The target is a DUF4377 domain-containing protein from Xanthocytophaga, possibly a single domain of it.

Target sequence: MKIKIVTIVALALYLCGCKKEEKQPEYGCDSPVLSTVRDVPGVLYYNKANNNISLVTQAGSIFGFYQVCNPEYEQFEQLNYKTQDSIPVLFDGQLKASEPQMSPAVYTYYTITILSISKR

Starting nanobody, numbered sequentially along the chain: QVQLQESGGGLVQAGGSLRLSCAASGSTFNPIFMTWYRQAPGKQREWVATMSGAGETSYASSVEGRFTLSRDNAKNTVYLQMNSLKPEDTAVYYCNLLNLNGEYWGQGTQVTVSS

In silico complex, binder last:
């Protein structure tokens, strides 16, 4: 009887813990998708120091900075991005939150999982 | 690691001209964008004009045709030529730089246009 009660309680806590403890970070590449964007014009920049890809956008007075989550995605290779200063692109992707920026910041910062990218 | 210094502000009569400078110093000067913003007392900061690292320019509609960006790469300096100034152009003008390491701001320079 004691063993059965302890087992049931332990199993319930284990199952409840697994079901209720979704540990997605609030920001970054493992955070929830905020939205999906399509056909966004921007410019690709490669950072050799950390092997990161960034996308920068401007629509009038609205500026965006996107840190790429999936730089290994095959369509990046077709751009030959490591040998160029910058590349005008069109991109589709899943937007995710970025780390909060210190004020004043004029760029909207995201991380992004790229679904499609091509030279424009 | 980038520091920005604005200069060239001052008092001018309406219809006059000023040229602002934003000089960048530091270990790395590879701008993605260099941008001018302005802020009048009691107002929100307003985008004025942007130059890309490739030299492409864009302007707010309120200043297009009157303000012109140019660059001296040897001096790491961007210029804002402001012509046909109006009292509503009165503000503190700030330079902003974006590179791969982040955003940087200058201290601002006051522009005052009297009627």
């Amino acid at each position: 009887m004691k063993i059965k009660i302890v087992t049931i309680v332990a199993l319930a806590l284990y199952l409840c813990g697994c079901k209720k403890e979704e540990k997605q970070p609030e920001y970054g590449c493992d955070s929830p998708v905020l939205s999906t964007v399509r056909d966004v014009p921007g410019v690709l920049y490669y950072n050799k120091a950390n092997n990161n890809i960034s996308l920068v956008t401007q629509a009038g007075s609205i500026f965006g900075f996107y840190q790429v989550c999936n730089p290994e995605y095959e369509q990046f290779e077709q751009l030959n991005y490591k040998t160029q200063d910058s590349i005008p692109v069109l991109f589709d992707g899943q937007l995710k939150a970025s780390e909060p920026q210190m004020s004043p910041a004029v760029y909207t910062y995201y991380t992004i999982t790229i679904l499609s990218i091509s030279k424009r | 690691q980038v520091q920005l210094q604005e200069s060239g502000g001052g008092l001018v009569q309406a219809g006059g001209s000023l040229r602002l400078s934003c000089a960048a110093s530091g270990s790395t000067f590879n701008p993605i964008f260099m941008t001018w913003y302005r802020q009048a007392p009691g107002k929100q900061r307003e985008w004025v004009a942007t130059m890309s690292g490739a030299g492409e320019t864009s302007y707010a509609s309120s200043v297009e045709g009157r303000f012109t960006l140019s660059r001296d790469n040897a001096k790491n300096t961007v210029y804002l030529q402001m012509n046909s100034l109006k009292p509503e152009d009165t503000a503190v003008y700030y330079c902003n730089l974006l590179n791969l390491n982040g955003e940087y701001w200058g201290q601002g320079t006051q522009v005052t246009v009297s009627s």

All structures here are predicted, and every effect on binding reflects a model's judgment of the interface rather than a measurement.

The first trial puts threonine in place of Glu103 in the binder's CDR3, and the variant underperforms badly in silico. Glu103 lies against the target's Ala105, Tyr107 and Tyr109, and hydrogen bonds to Tyr109 and the backbone of Val106. With threonine, the model cannot place the binder reliably. A short, uncharged side chain probably cannot reach the groups that the carboxylate holds.

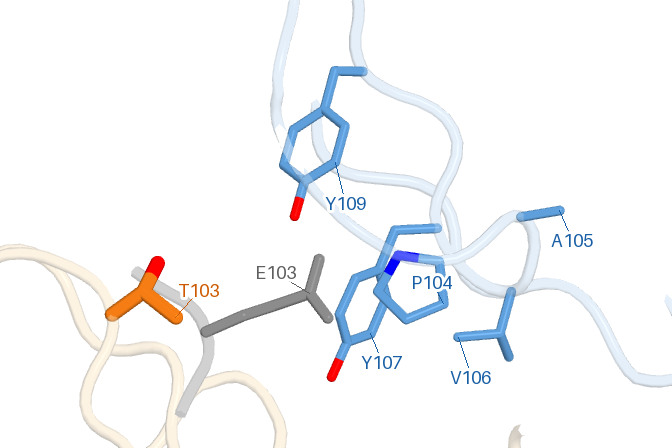
Threonine in place of Glu103 near the target's Val106, Tyr107 and Tyr109, with the old side chain gray, the new one orange and target residues blue. Throughout, dashed lines are the polar contacts of just the one model drawn; the text goes by what most predictions agree on, which may be fewer bonds.

Tyrosine in place of Leu100, also in CDR3, gives a poorer predicted binder. Both side chains rest on the target's Asn47, so the ring finds no new partner. The binder's Glu103 even adds a contact with the target's Val106, and the contacts do not explain the decline.

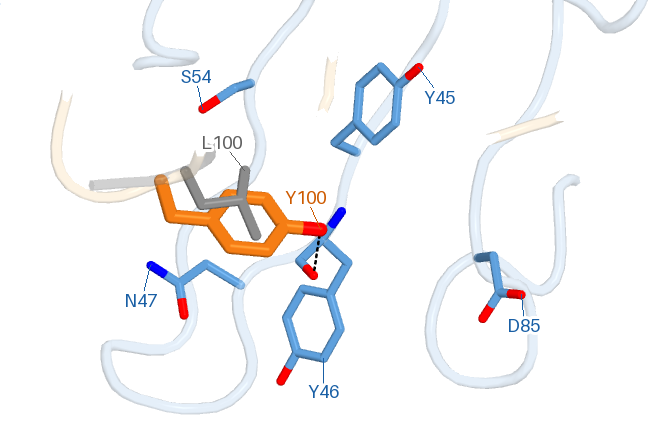
Tyrosine in place of Leu100, with the target's Tyr45, Tyr46 and Asn47.

The next trial combines valine in place of Ile32 (CDR1), isoleucine in place of Ser58 (CDR2) and serine in place of Leu98 (CDR3). It ranks far worse, with no dependable pose. In the parent sequence, Ile32 touches the target's Tyr45 and Val56, Ser58 hydrogen bonds to its Gln58, and Leu98 sits against its Phe65 and Tyr107. The mutations shrink two hydrophobic side chains and remove a hydroxyl, and any of these could matter.

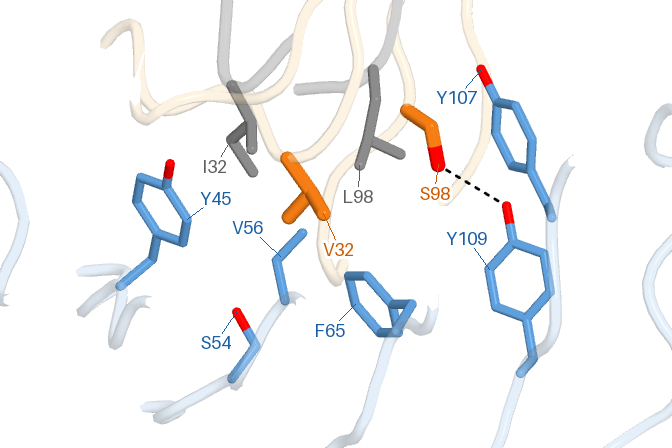
Valine in place of Ile32 and serine in place of Leu98, with the target's Tyr45, Val56, Phe65 and Tyr107.

With phenylalanine in place of both Leu98 and Leu100, and aspartate in place of Glu103, the binder is much less likely to bind, by the model. The rings reach more of the target, Phe98 adding Tyr109 and Phe100 adding Tyr45 and Tyr46. Asp103, however, loses the glutamate's hydrogen bonds and only grazes the target's Ser103 and Pro104, while the binder's Trp105 loses its bond to the Pro104 backbone. Extra aromatic contact seems not to repay these losses, though no single mutation can be blamed.

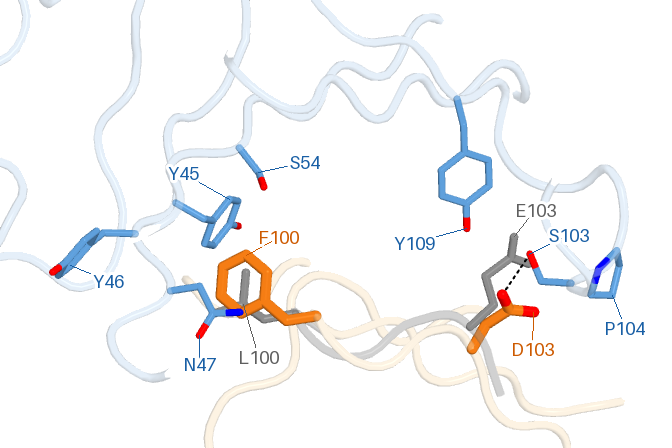
Phenylalanine in place of Leu100 and aspartate in place of Glu103, with the target's Tyr45, Asn47, Ser103, Pro104 and Tyr109.

Glycine in place of Ile32 ranks far below the parent sequence and leaves the pose uncertain. Glycine has no side chain to cover the target's Tyr45 and Val56, and it can make a loop more flexible. Either effect could unsettle CDR1.

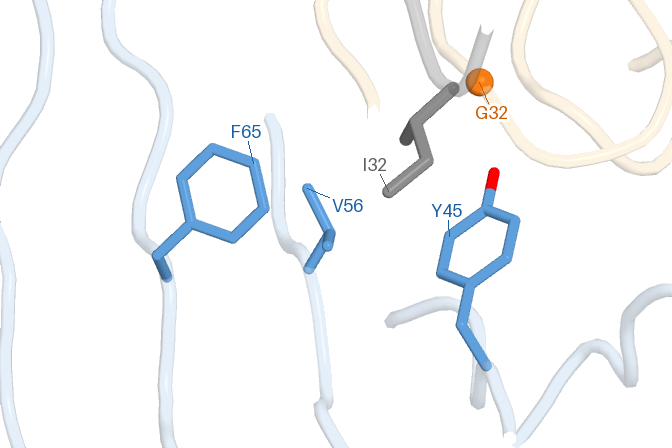
Glycine in place of Ile32, with the target's Tyr45, Val56 and Phe65.

Another trial brings leucine in place of Phe33 and valine in place of Thr35, both in CDR1, with threonine in place of Ser58. This variant outperforms the parent sequence in silico. Leu33 keeps the phenylalanine's contacts with the target's Val56, Phe63 and Tyr107. Val35 settles against Phe63, whereas Thr35 only brushed Tyr107. Thr58 gives up the hydrogen bond to the target's Gln58, but the binder's Thr50 leaves Phe63 and takes that bond over, and the binder's Asn96 now meets Val106. The gain may come from this redistribution as a whole. All three mutations enter the parent sequence.

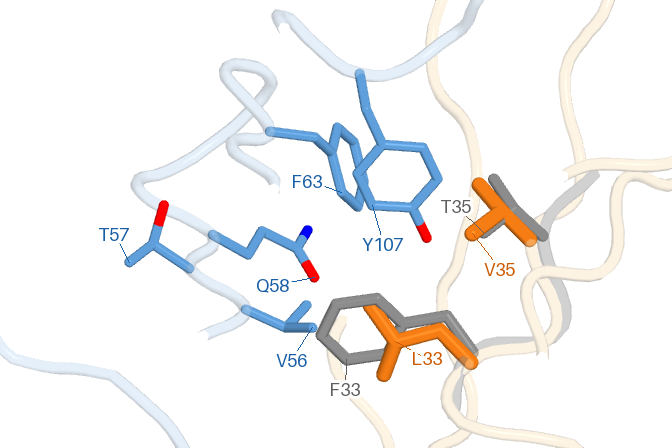
Leucine in place of Phe33 and valine in place of Thr35, with the target's Val56, Gln58, Phe63 and Tyr107.

Valine in place of Thr50, in CDR2, makes a much poorer predicted binder with no settled pose. Valine has nearly the shape of threonine but carries a methyl instead of the hydroxyl. Since Thr50 touches and hydrogen bonds to the target's Gln58, polarity appears to matter here.

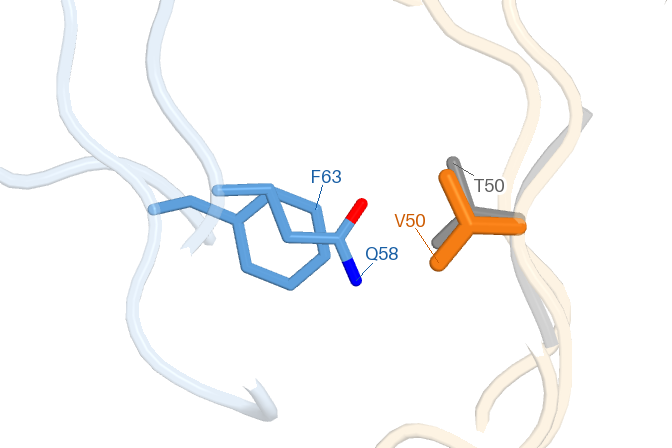
Valine in place of Thr50, laid onto the parent sequence's pose, with the target's Gln58 and Phe63.

Valine in place of both Ile32 and Leu33, together with serine in place of Thr58, underperforms by a wide margin in silico. Val32 stays on the target's Tyr45 and adds a backbone hydrogen bond to it, but loses Val56. Val33 loses Phe63 and scarcely reaches Val56 and Tyr107. Ser58, like the threonine, only skims the target's Gln58. Thinner coverage by CDR1 is a plausible cause, although the mutations are not separated.

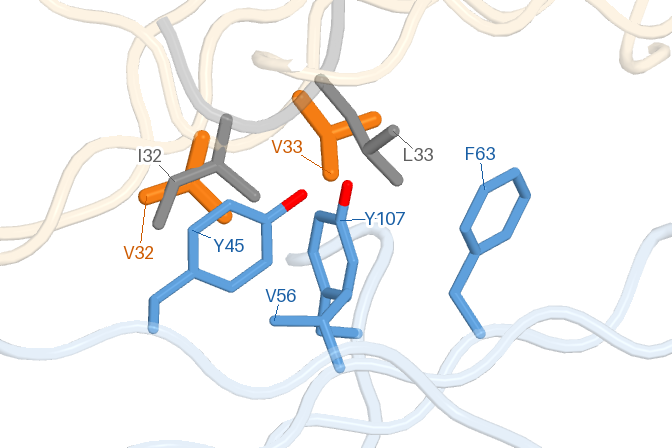
Valine in place of Ile32 and Leu33, with the target's Tyr45, Val56, Phe63 and Tyr107.

By the model, histidine in place of Asn96 in CDR3 leaves the binder far less likely to bind. The ring keeps the asparagine's contact with the target's Val106 and adds Tyr107. Yet the binder's Glu103 no longer rests on Val106, and its Trp105 loses the hydrogen bond to the target's Pro104 backbone. The larger residue may push this loop away from its other partners.

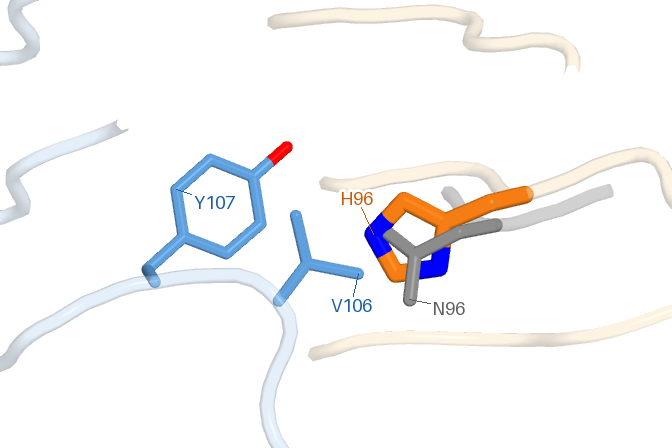
Histidine in place of Asn96, with the target's Val106 and Tyr107.

Valine in place of Leu98 ranks much worse, and the model finds no convincing complex. In this parent sequence, Leu98 spans the target's Val56, Phe65 and Tyr107. Valine is hydrophobic too, but it is shorter and branches next to the backbone, so this patch probably needs leucine's reach and shape.

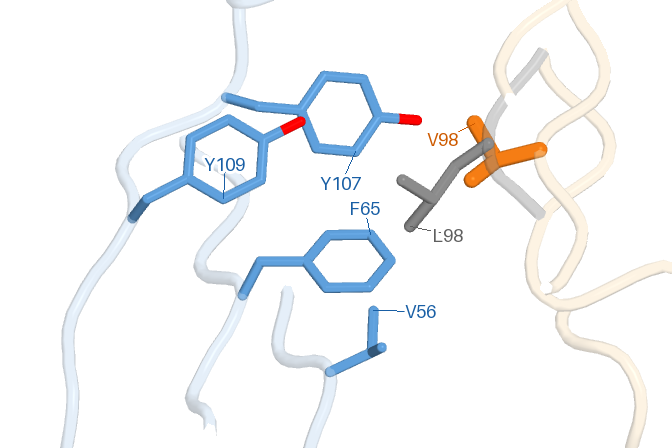
Valine in place of Leu98, with the target's Val56, Phe65 and Tyr107.

Threonine in place of Val35, serine in place of Thr58 and aspartate in place of Asn101 together give a far poorer predicted binder, without a reliable pose. Beforehand, Val35 lies on the target's Phe63, Thr58 hardly meets its Gln58, and Asn101 in CDR3 has no consistent partner. Two mutations restore starting residues and the third adds a negative charge. The contacts do not account for so large a drop.

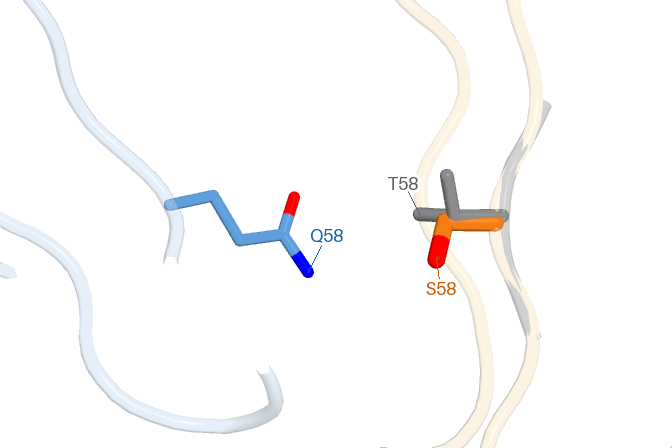
Serine in place of Thr58, laid onto the parent sequence's pose, with the target's Gln58.

A variant with lysine in place of Leu33 and isoleucine in place of both Thr50 and Leu98 underperforms severely in silico, and its pose is unresolved. It brings a charge to a position facing the target's Val56, Phe63 and Tyr107, removes the hydroxyl that bonds to Gln58, and changes the branching against Phe65. The last two changes echo the valine trials at those positions, so lysine's own effect is unknown.

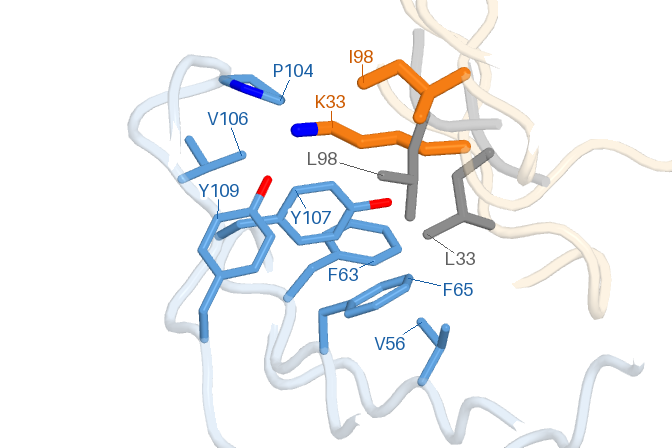
Lysine in place of Leu33 and isoleucine in place of Leu98, with the target's Val56, Phe63, Phe65 and Tyr107.

Asparagine in place of Leu33 yields a better predicted binder. The leucine's nonpolar contacts with the target's Val56, Phe63 and Tyr107 give way to a hydrogen bond with Tyr107. Asparagine is similar in size, and its amide may suit this spot because it gives the tyrosine a polar partner. Asn33 is carried into the parent sequence.

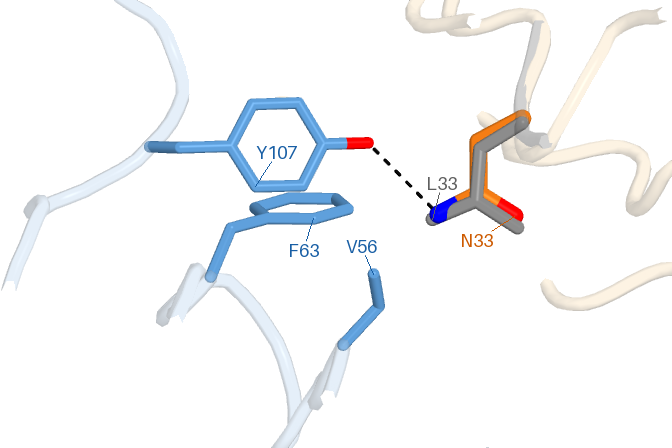
Asparagine in place of Leu33, with the target's Val56, Phe63 and Tyr107.

With glutamate in place of Thr50, the design ranks far worse. Glu50 still hydrogen bonds to the target's Gln58, but rests on Phe63 instead. Elsewhere the binder's Trp47 loses the target's Gly60, and its Leu100 gains the target's Tyr45. Keeping the bond is evidently not enough, and a long, charged side chain may fit poorly beside Phe63. Together with the valine result, this suggests a small, neutral, polar residue.

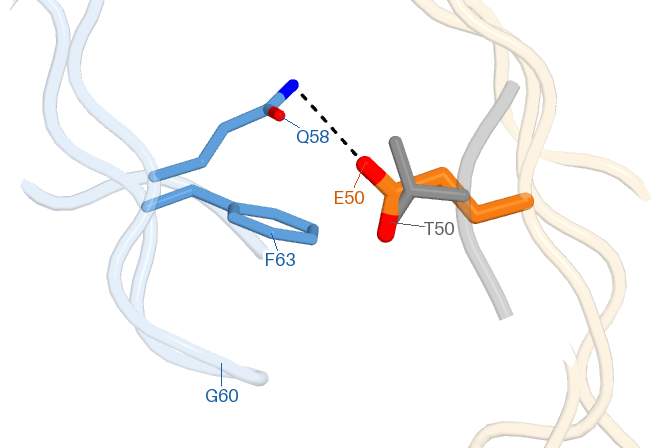
Glutamate in place of Thr50, with the target's Gln58, Gly60 and Phe63.

Histidine in place of Asn96, now tried alongside Asn33, again underperforms heavily in silico. As before, it extends from the target's Val106 to Tyr107, and the binder's Trp105 loses its bond to the Pro104 backbone. A new hydrogen bond from the binder's Glu103 to the Tyr107 backbone does not make up for it. The repeated pattern supports the idea that the ring crowds this loop.

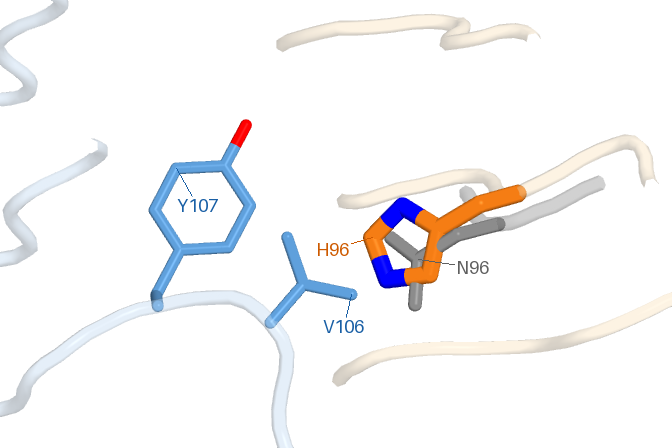
Histidine in place of Asn96, with the target's Val106 and Tyr107.

Serine in place of Thr28 (CDR1), threonine in place of Val35 and serine in place of Thr58 rank about level with the parent sequence, which is kept. Position 28 has no steady contact either way. Thr35 leaves the target's Phe63, the binder's Thr50 returns to it, and Ser58 takes back the hydrogen bond to the target's Gln58. Meanwhile the binder's Asn96 loses Val106 and its Glu103 gains a bond to the Tyr107 backbone. There seem to be two comparable ways to serve Phe63 and Gln58. This casts some suspicion on Asp101 in the earlier trial with Thr35 and Ser58, but that variant also differed at positions 28 and 33.

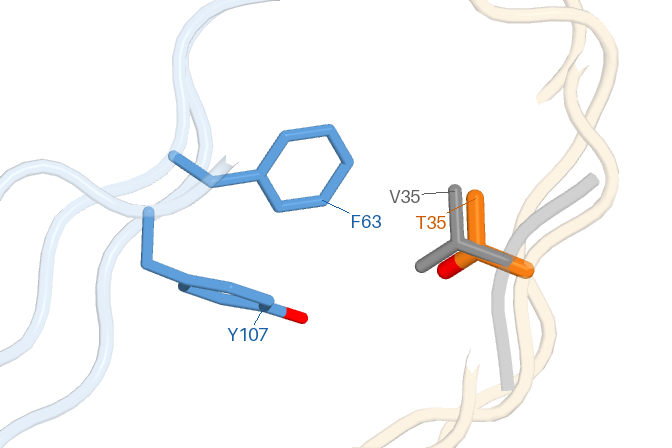
Threonine in place of Val35, with the target's Phe63 and Tyr107.

Valine in place of Glu103 is much less likely to bind, by the model. It retains only the contact with the target's Tyr107, losing Ala105 and the hydrogen bonds to Val106 and Tyr109. The binder's Asn96 also loses Val106, and its Trp105 loses the Pro104 bond. New backbone bonds from the binder's Ile32 and Gly53 to the target's Tyr45, and a contact from Trp47 to the target's Gln58, do not compensate. Every shorter residue tried here appears in a poorer design, which suggests that glutamate's reach matters along with its polar tip.

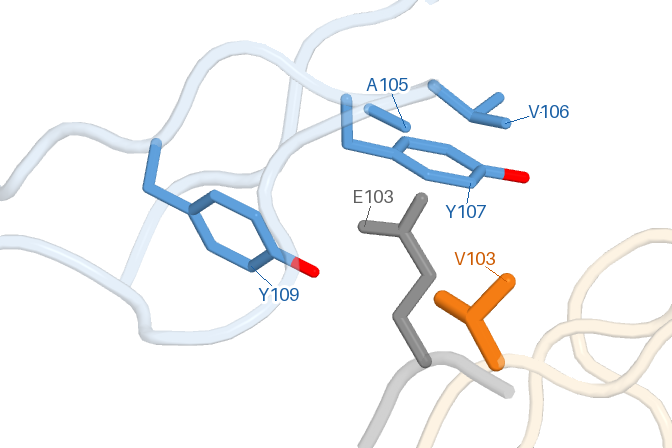
Valine in place of Glu103, with the target's Ala105, Val106, Tyr107 and Tyr109.

The best design overall has asparagine in place of Phe33, valine in place of Thr35 and threonine in place of Ser58. It ranks far better than the starting nanobody, and its interface is confidently predicted.

Final sequence: QVQLQESGGGLVQAGGSLRLSCAASGSTFNPINMVWYRQAPGKQREWVATMSGAGETTYASSVEGRFTLSRDNAKNTVYLQMNSLKPEDTAVYYCNLLNLNGEYWGQGTQVTVSS

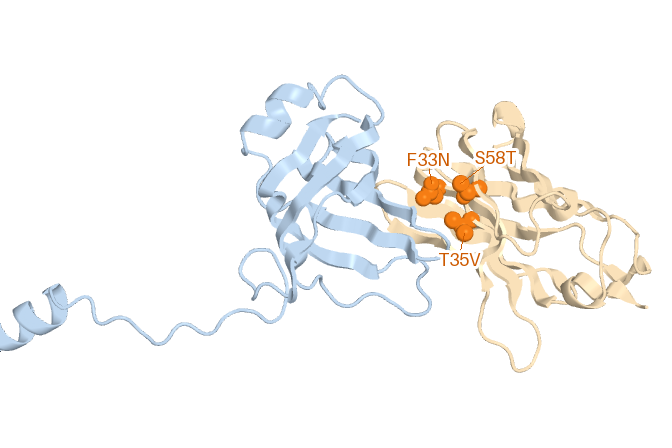
The whole final complex, with the target pale blue, the binder pale orange and side chains that differ from the start as orange spheres.

The predictions favor a binder that grips the target's Pro104 to Tyr109 stretch with well-placed hydrogen bonds. Glu103 bonds to the Val106 backbone and Tyr109, Asn33 to Tyr107, and the framework's Trp105 and Arg45 to the backbones of Pro104 and Ala105. The binder's Tyr37 and a compact Asn96 flank the target's Val106.

Beside this stretch, they favor aliphatic side chains of the right length: Ile32 against the target's Tyr45 and Val56, Leu98 against its Val56, Phe65 and Tyr107, and Leu100 against its Asn47. The binder's Trp47 covers the target's Gly60, Ser61 and Phe63. Position 50 does best as threonine, while Val35 with Thr58 and Thr35 with Ser58 look comparable in the presence of Asn33.

The predictions argue against shortening binder positions 32, 98 or 103, placing histidine at 96 or tyrosine at 100, and making position 50 nonpolar or long and charged. On this target, added contacts tend not to help when they displace the hydrogen bonds along the Pro104 loop.